Designing a minibinder against NadR

The binder covers a stretch of helix, an exposed β-strand and several nearby loops on NadR, a transcription repressor from Bacillota. It has 65 residues, which form four strands and a helix.

Target sequence: MEGQDRRNKLTRILEEAKEPVSGTELSKKLGVSRQVIVQDIALLRAVNKNIISTTKGYLIYKQDKQKVNRCFITRHTAEEIEDELNTIVDNGGKVLDVIVMHDLYGEISVDLIIKNRKDVADFIEKVKTRKTVPLMDLTNGTHLHTVEADSEEVLDQIERVLREKNYLVNSTSFGKE

Starting binder: DDDFFLYIYIIRSDDGTYFILREYQIYYDEKKKSWKLFFGDDDDGELFLLLFEFAIYYYRYIKNQ

Modelled complex:
């Protein structure tokens, strides 16, 4: 199968899927190795296909026009990561990413797509087994999350709870000294 | 068990560059001057750090010279 024809089929599979599709499943459906699938995904990303990697496989993420987003600047200890994420998902939020501002490397971002406590547990497992880059170790525990929710009222509730737990950084202090 | 390969693939786009090692991918957006990291379900964080260190070296010493 020619590479472009294969990538067109890969795109159609992801566009039609309702759930993430694993690299193993794509490999079987397209008759190529997993390494070829990884390379195809990178080529598709290079031509502006919005393909997200998750713990369950690949998906094309389409923003829901009826939902709202807000970026929260948070700071807490490594031990508090699970409570932060559970707080967000328990109050109706979906965590789309984590963003770290590094003094030398600049902005570093990672897609997370954490929708529920199961996703939180899976992420914490990777952190505990050192299967992720220790992004919090690259900063003083300050990072940003983009959170998607059904309404601004839900985002207000999430913000209130995060502030009550002292996880929020006051953004008005940026640029001082 | 498949043959062991440690190849870093580089894919350039109009706005930035992808670096690929096994299932790990890293993208540098030249317009935003930002890094995007794509984690897989692979067990080897040392290979990811190797890839990231290479990508930083590439932009510091190879592409910008």
């Amino acid at each position: 199968m020619e590479g472009q024809d294969r990538r067109n089929k890969l795109t159609r599979i992801l566009e039609e899927a309702k759930e993430p599709v694993s690299g193993t499943e794509l490999s079987k459906k397209l008759g190529v190795s997993r390494q070829v699938i990884v390379q195809d995904i990178a080529l598709l990303r290079a031509v502006n296909k919005n393909i997200i990697s998750t713990t369950k496989g690949y998906l094309i993420y389409k923003q829901d026009k009826q939902k709202v987003n807000r970026c929260f600047i948070t700071r807490h200890t490594a031990e508090e990561i699970e409570d932060e994420l559970n707080t967000i998902v328990d109050n109706g939020g979906k965590v789309l990413d984590v963003i770290v501002m590094h003094d030398l490397y600049g902005e570093i971002s990672v897609d997370l797509i954490i929708k529920n406590r199961k996703d939180v547990a899976d992420f914490i497992e990777k952190v505990k087994t050192r299967k992720t880059v220790p992004l919090m170790d690259l900063t003083n525990g300050t990072h940003l999350h983009t959170v998607e929710a059904d309404s601004e009222e839900v985002l207000d509730q999430i913000e209130r709870v995060l502030r009550e737990k002292n996880y929020l950084v006051n953004s008005t202090s940026f640029g001082k000294e | 068990d498949d043959d062991f390969f440690l190849y870093i693939y580089i894919i350039r786009s109009d706005d930035g560059t992808y670096f690929i090692l096994r299932e790990y991918q890293i993208y540098y957006d030249e317009k935003k001057k930002s890094w995007k990291l794509f984690f897989g379900d692979d067990d080897d964080g040392e290979l990811f750090l190797l890839l990231f260190e290479f990508a930083i070296y590439y932009y510091r010493y190879i592409k910008n010279q």

Nothing here is measured in a lab: the structures are predicted, and each effect is judged by how a model rates the interface. Every round applies one or more swaps to the working design, the best binder up to that point.

1. What does I11V, in the binder's first strand, do in the opening round? It scores level with the start, which remains the working design. Ile11 rests on the target's Ala42 and Leu43, while valine, one carbon shorter, reaches only Leu43. New contacts elsewhere, from binder Phe39 to target Lys126 and from binder Arg60 to the backbone of target Leu104, may offset the loss.

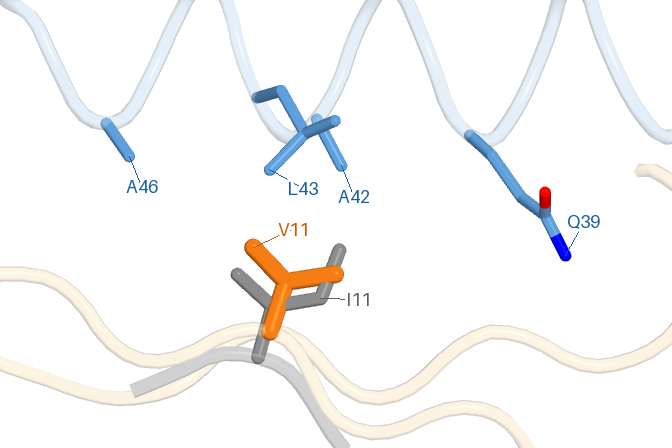
I11V is shown beside target Gln39, Ala42, Leu43 and Ala46, with the old side chain gray, the new one orange and the target's residues blue. Dashes in these pictures mark polar contacts in a single prediction; the description keeps to bonds found in a majority of the models.

2. How do the loop swaps K32R and D42L fare together? They are predicted to stabilize the complex, and both enter the working design. Binder position 32 has no lasting contact before or after. Asp42 has none either, but Leu42 lies against the target's Lys131 and Thr132 and forms a backbone hydrogen bond with Lys131. Leucine suits the nonpolar parts of those side chains and is the likelier contributor, though this round cannot separate the two swaps.

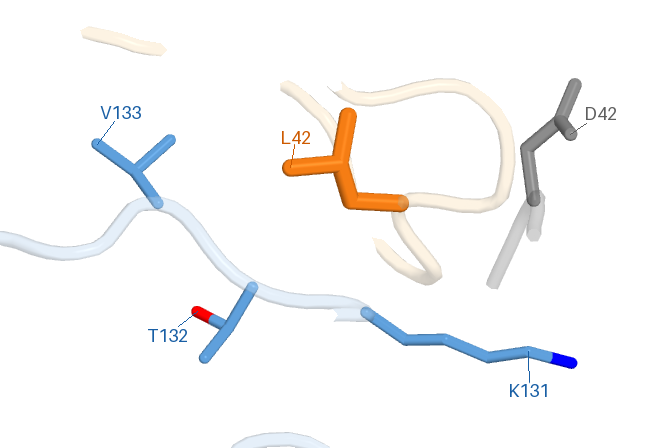
D42L is shown with target Lys131, Thr132 and Val133.

3. What follows from Q25M in the third strand, G40S in a loop and I56S in the helix? The variant scores far below the working design, and the model cannot place it reliably. Beforehand, binder Gln25 touches target Ala42 and hydrogen-bonds to Arg45, binder Gly40 grazes target residues 53 to 55, and binder Ile56 leans on target Tyr105. Serine offers that aromatic ring little nonpolar surface and could also restrict the glycine loop, but blame cannot be assigned.

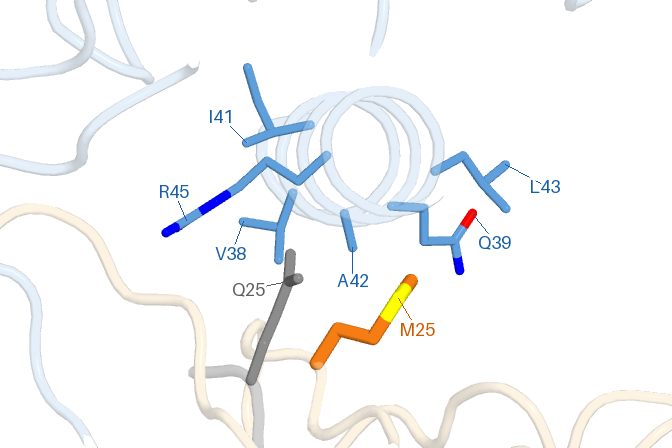
Q25M is shown among target Val38, Ile41, Ala42 and Arg45.

4. What is the effect of W35Y in the binder's fourth strand? It is predicted to destabilize the complex severely, leaving no trustworthy binding mode. Trp35 pairs its backbone with the target's Glu107 and Ser109, nestles against Tyr105 and Ile108, and hydrogen-bonds to the Tyr105 backbone. Tyrosine has a smaller ring and lacks the indole NH, so it probably cannot anchor this strand pairing as well.

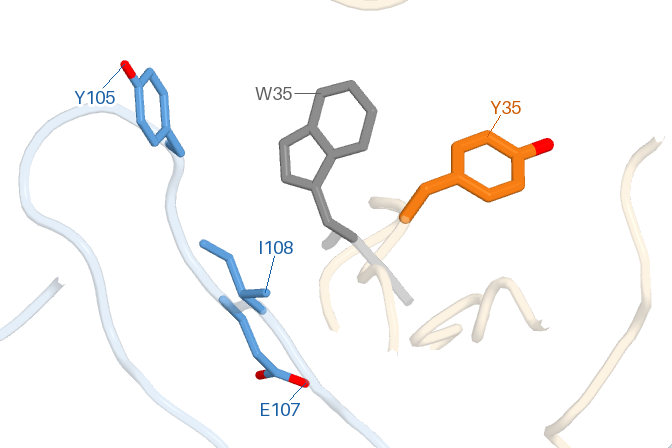
W35Y is overlaid on the earlier design's pose, near target Tyr105, Glu107 and Ile108.

5. How does the binder respond to Q25K with the helix swap R60Y? It scores far below the working design, and its position becomes uncertain. Lysine would put a positive charge where binder Gln25 hydrogen-bonds to the target's positive Arg45, so repulsion is plausible. Binder Arg60 has no regular partner on the target, but its replacement could matter too.

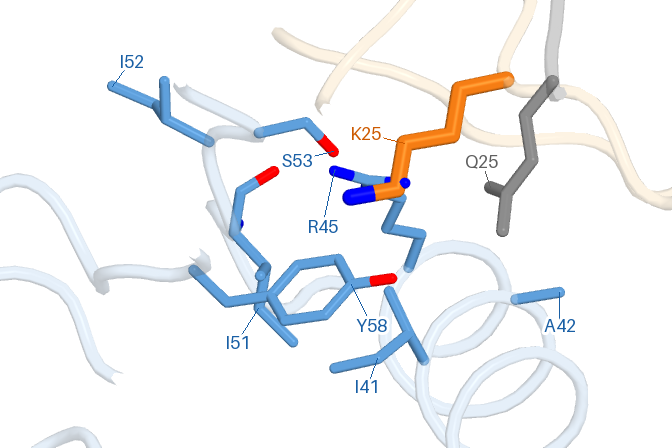
Q25K is overlaid on the earlier design's pose, near target Ile41, Ala42, Arg45 and Ser53.

6. What happens with D41E, in the loop after the fourth strand? A large drop puts it below the working design, with no dependable placement on the target. Binder Asp41 only brushes the target's Thr54, Thr55, Lys126 and Lys131, and glutamate keeps its charge. These faint contacts do not explain the result, though the extra carbon might disturb the loop's shape.

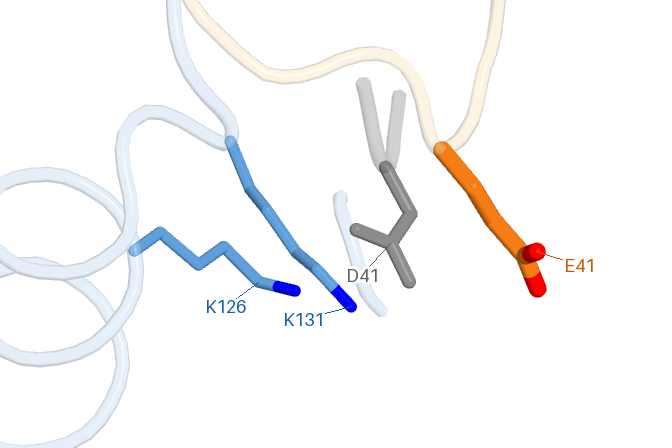
D41E is overlaid on the earlier design's pose, near target Lys126 and Lys131.

7. What comes of K36E in the fourth strand with I56L in the helix? The pair is predicted to destabilize the complex greatly, and no convincing arrangement emerges. Binder Lys36 forms a salt bridge with target Asp111, which glutamate would repel. Leucine keeps binder position 56 hydrophobic but changes the shape offered to target Tyr105. The charge reversal is the more obvious suspect, although neither swap is tested alone.

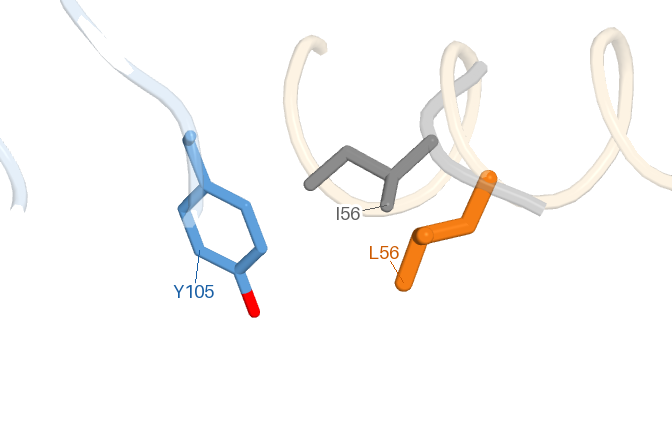
I56L is overlaid on the earlier design's pose, next to target Tyr105.

8. Where do the loop swap E23D, the strand swap Q25M and the helix swap K63R lead? Together they score above the working design and are carried forward. Binder Glu23 touches target Val38, whereas the shorter Asp23 forms a salt bridge with Arg34. Binder Met25 gives up the hydrogen bond to target Arg45 and covers the nonpolar Val38 and Ala42, while binder Tyr18 picks up a hydrogen bond to Arg45. Binder position 63 stays out of the interface. Credit belongs to the set, but methionine is evidently acceptable here, which points suspicion in round 3 toward the serines.

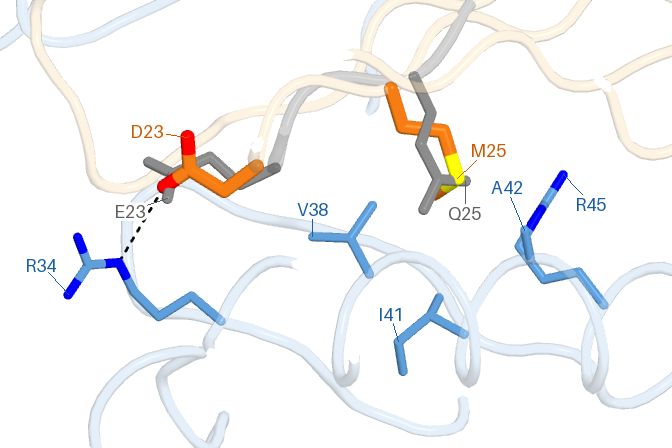
Q25M and E23D are shown with target Arg34, Val38, Ala42 and Arg45.

9. How does R32H perform with the fourth-strand swap F38M? The result falls far below the working design. Binder Arg32 by now forms a salt bridge with target Glu107, and the shorter, mostly neutral histidine loses it. Binder Met38 still touches target Arg45 and Ser53, as Phe38 does, but without a flat ring. Binder Leu37 also loses target Val133, and binder Phe39 loses Leu112, so the cost may come from both lost charge pairing and looser packing.

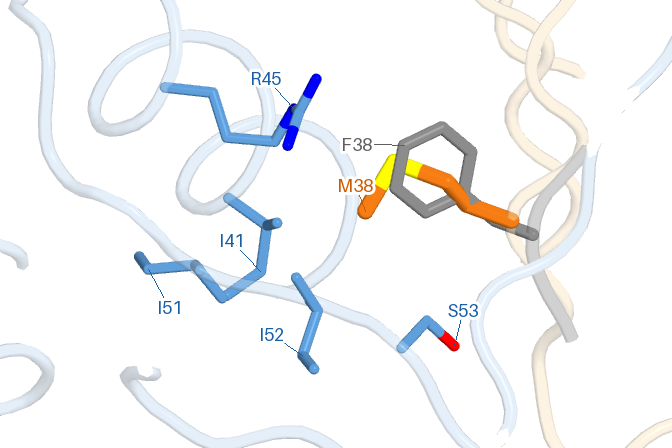
F38M is shown with target Ile41, Arg45 and Ser53.

10. What about Y18E, Y24A and K36R, in the second, third and fourth strands? They are predicted to destabilize the complex heavily, and the model finds no credible fit. Binder Tyr18 spreads across the target's Ala42, Arg45 and Ala46 and hydrogen-bonds to Arg45, so glutamate would remove considerable packing surface. Binder Tyr24 hardly meets target Val38 but may support the fold. Arginine preserves the charge facing target Asp111, making K36R the least obvious cause, though it is not cleared.

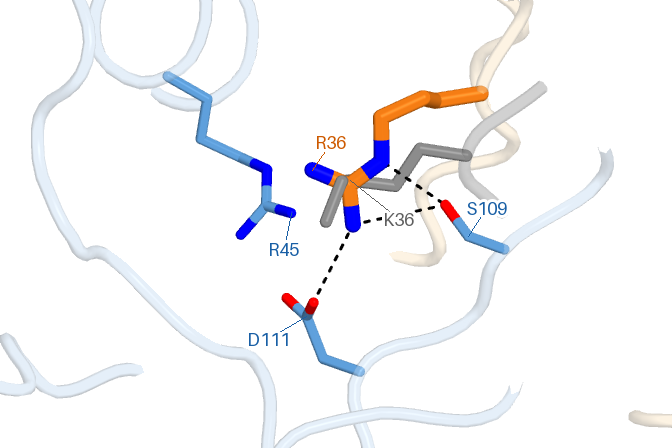
K36R is shown with target Arg45, Ser109 and Asp111.

11. What results from the loop swaps R32E and F39Q plus L49F in the helix? This combination scores far below the working design and cannot be positioned with confidence. Glutamate would repel target Glu107, the partner of binder Arg32. Glutamine puts a polar group where binder Phe39 contacts the target's Thr54, Thr55, Val110, Leu112 and Thr132. Binder Leu49 merely skims target Pro134. Any of the three swaps could contribute.

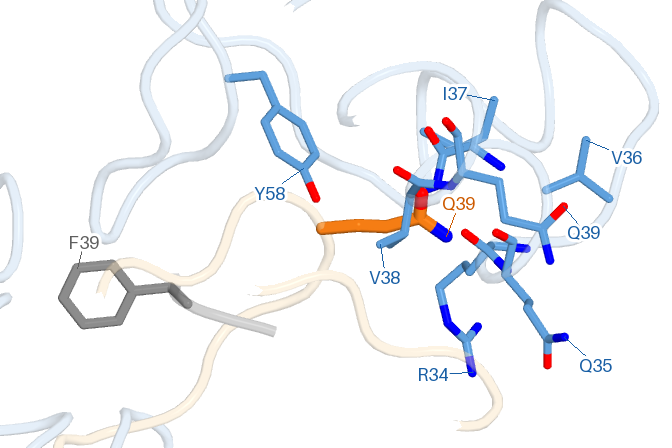
F39Q is overlaid on the earlier design's pose, with target Arg34, Gln35, Val38 and Gln39 among the residues drawn.

12. What do F39Y and the helix swap E53D bring? The variant scores about even with the working design and is not adopted. Binder Tyr39 keeps target Thr132, leaves the other partners of Phe39, and settles against Val133 with a hydrogen bond to its backbone. That exchange appears to balance out. Binder position 53 makes no persistent contact with either acid.

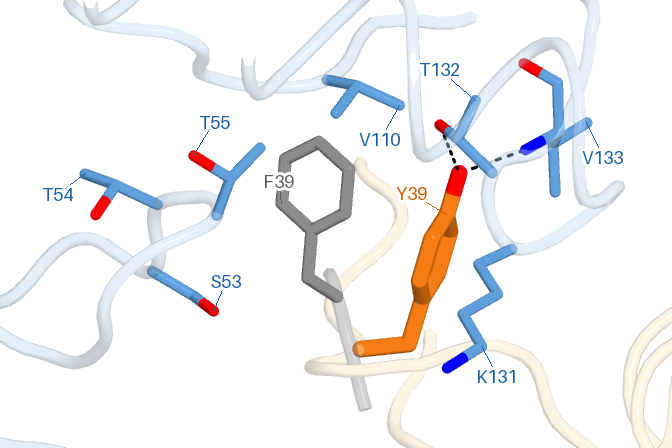
F39Y is shown with target Thr54, Thr55, Val110, Thr132 and Val133.

13. How do D23E, M25Q and R32K, all returns to starting residues, turn out? A major destabilization of the complex is predicted, with no reliable docking. The swaps put at risk the salt bridges to target Arg34 and Glu107 and the methionine's cover over target Val38 and Ala42. Yet the starting binder forms an interface with these same three residues, so contacts alone do not explain a loss this large.

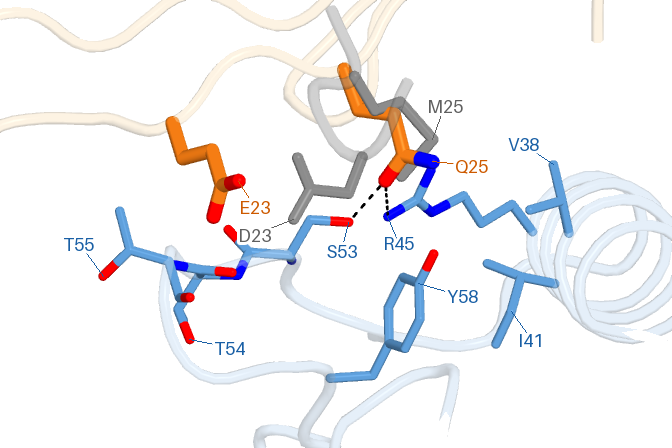
M25Q and D23E are shown with target Val38, Ile41, Arg45 and Ser53.

14. What does G45P do in the binder's helix? It is predicted to stabilize the complex and joins the working design. Gly45 has no consistent contact, and Pro45 only just reaches target Arg130. Farther away, binder Asp15 gains a salt bridge with target Lys49, and binder Tyr27 rests against the same lysine. Proline restricts the backbone and often suits the start of a helix, so the benefit is probably indirect.

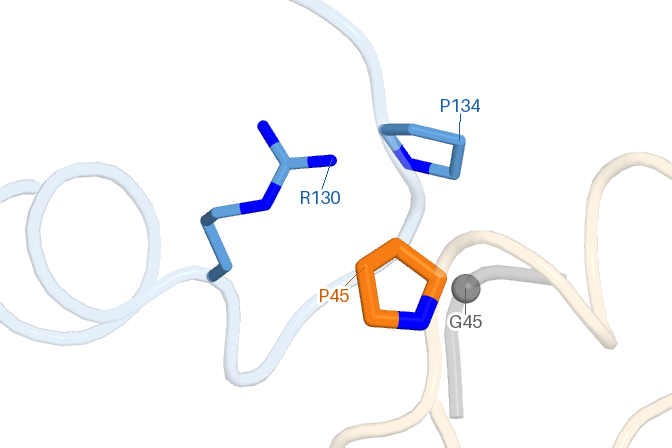
G45P is shown near target Arg130 and Pro134.

15. What is the outcome of F39P with L49E? The pair scores above the working design and is kept. Binder Phe39 has a backbone hydrogen bond to target Ser53 and contacts Thr54, Thr55, Val110, Leu112, Phe123 and Thr132, whereas Pro39 touches only Val133. Binder Glu49 drops the contact of Leu49 with target Pro134. In return, binder Lys36 lies against target Asp111 and binder Leu42 regains target Lys131 and Thr132. A stiffer loop may seat these neighbors better, but neither swap can claim the gain alone.

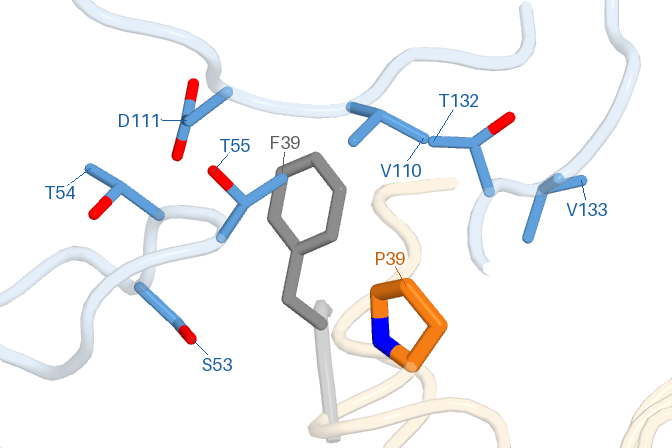
F39P is shown with target Ser53, Thr54, Val110, Thr132 and Val133.

16. How does the loop swap R22E combine with F38L? The variant scores below the working design. Binder position 22 remains marginal, grazing target Gln35 and no longer Val38. Binder Leu38 keeps target Ser53 but loses Arg45, whose flat charged group suits an aromatic ring. Elsewhere, binder Tyr9 loses target Gln35 and binder Asp41 loses its salt bridge with target Arg34. New contacts from binder Met25 to target Ile41 and from binder Asp43 to target Lys131 apparently do not compensate.

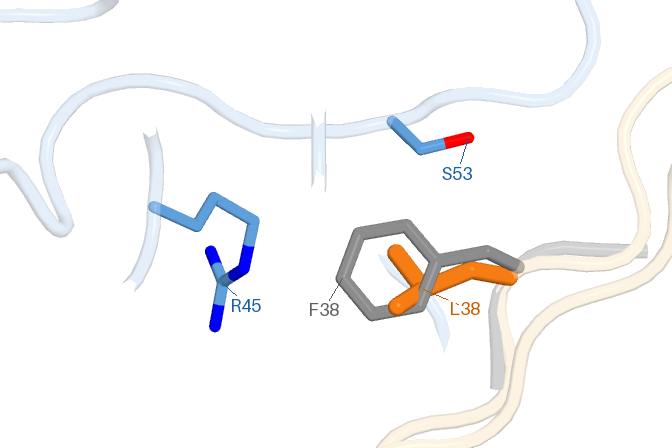
F38L is shown with target Arg45 and Ser53.

17. What does W35Y do in the present working design? It is again predicted to destabilize the complex, though less drastically than in round 4, and is left out. Binder Tyr35 maintains backbone pairing with the target's Glu107 and Ser109 and still touches Ile108. It loses the hydrogen bond to the Tyr105 backbone and an additional one to Ser109, supporting the idea that tryptophan supplies specific geometry as well as bulk.

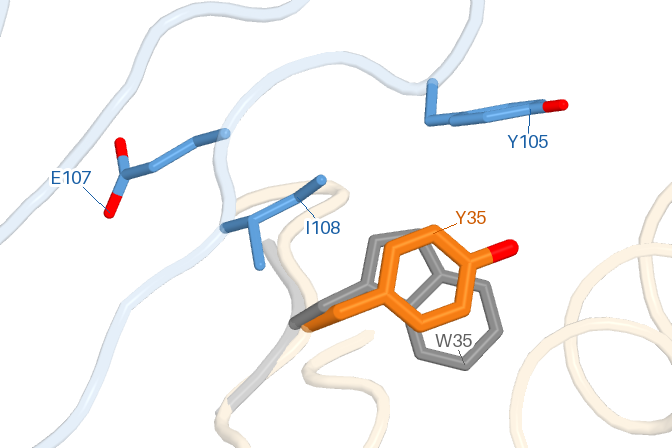
W35Y is shown with target Tyr105, Glu107 and Ile108.

The best design overall comes from round 15 and carries E23D, Q25M, K32R, F39P, D42L, G45P, L49E and K63R. It scores far above the start, and its interface is predicted with confidence.

Final binder: DDDFFLYIYIIRSDDGTYFILRDYMIYYDEKRKSWKLFPGDLDDPELFELLFEFAIYYYRYIRNQ

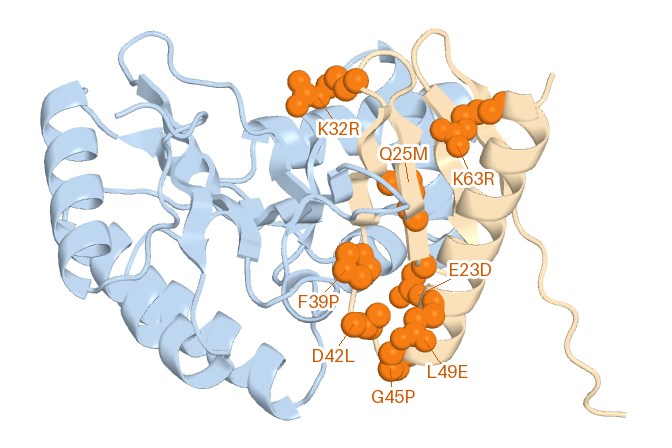
The whole final complex is shown with the target pale blue, the binder pale orange and the side chains that differ from the start as orange spheres.

Against this target, the predictions favor a binder strand that pairs with NadR's Glu107 and Ser109, anchored by tryptophan at binder position 35. Beside it, binder Leu37 covers target Ile108 and Val110, and binder Ile56 meets target Tyr105. The target's helix takes nonpolar and aromatic side chains: binder Ile20 and Met25 around Val38, and binder Tyr18 and Phe38 against Arg45. Along the target's loop from Lys131 to Val133, the favored design places Pro39, Leu42 and Phe48, with Pro45 nearby.

The predictions also favor complementary charges, with binder Arg32 facing target Glu107, Lys36 facing Asp111, Asp23 and Asp41 facing Arg34, and Asp15 facing Lys49. The clearest swaps to avoid are W35Y and D41E, each unfavorable by itself. Charge reversals at binder positions 32 and 36, lysine at 25, loss of the rings at 18 and 38, and replacement of Ile56 also look risky, although that evidence comes only from combined swaps.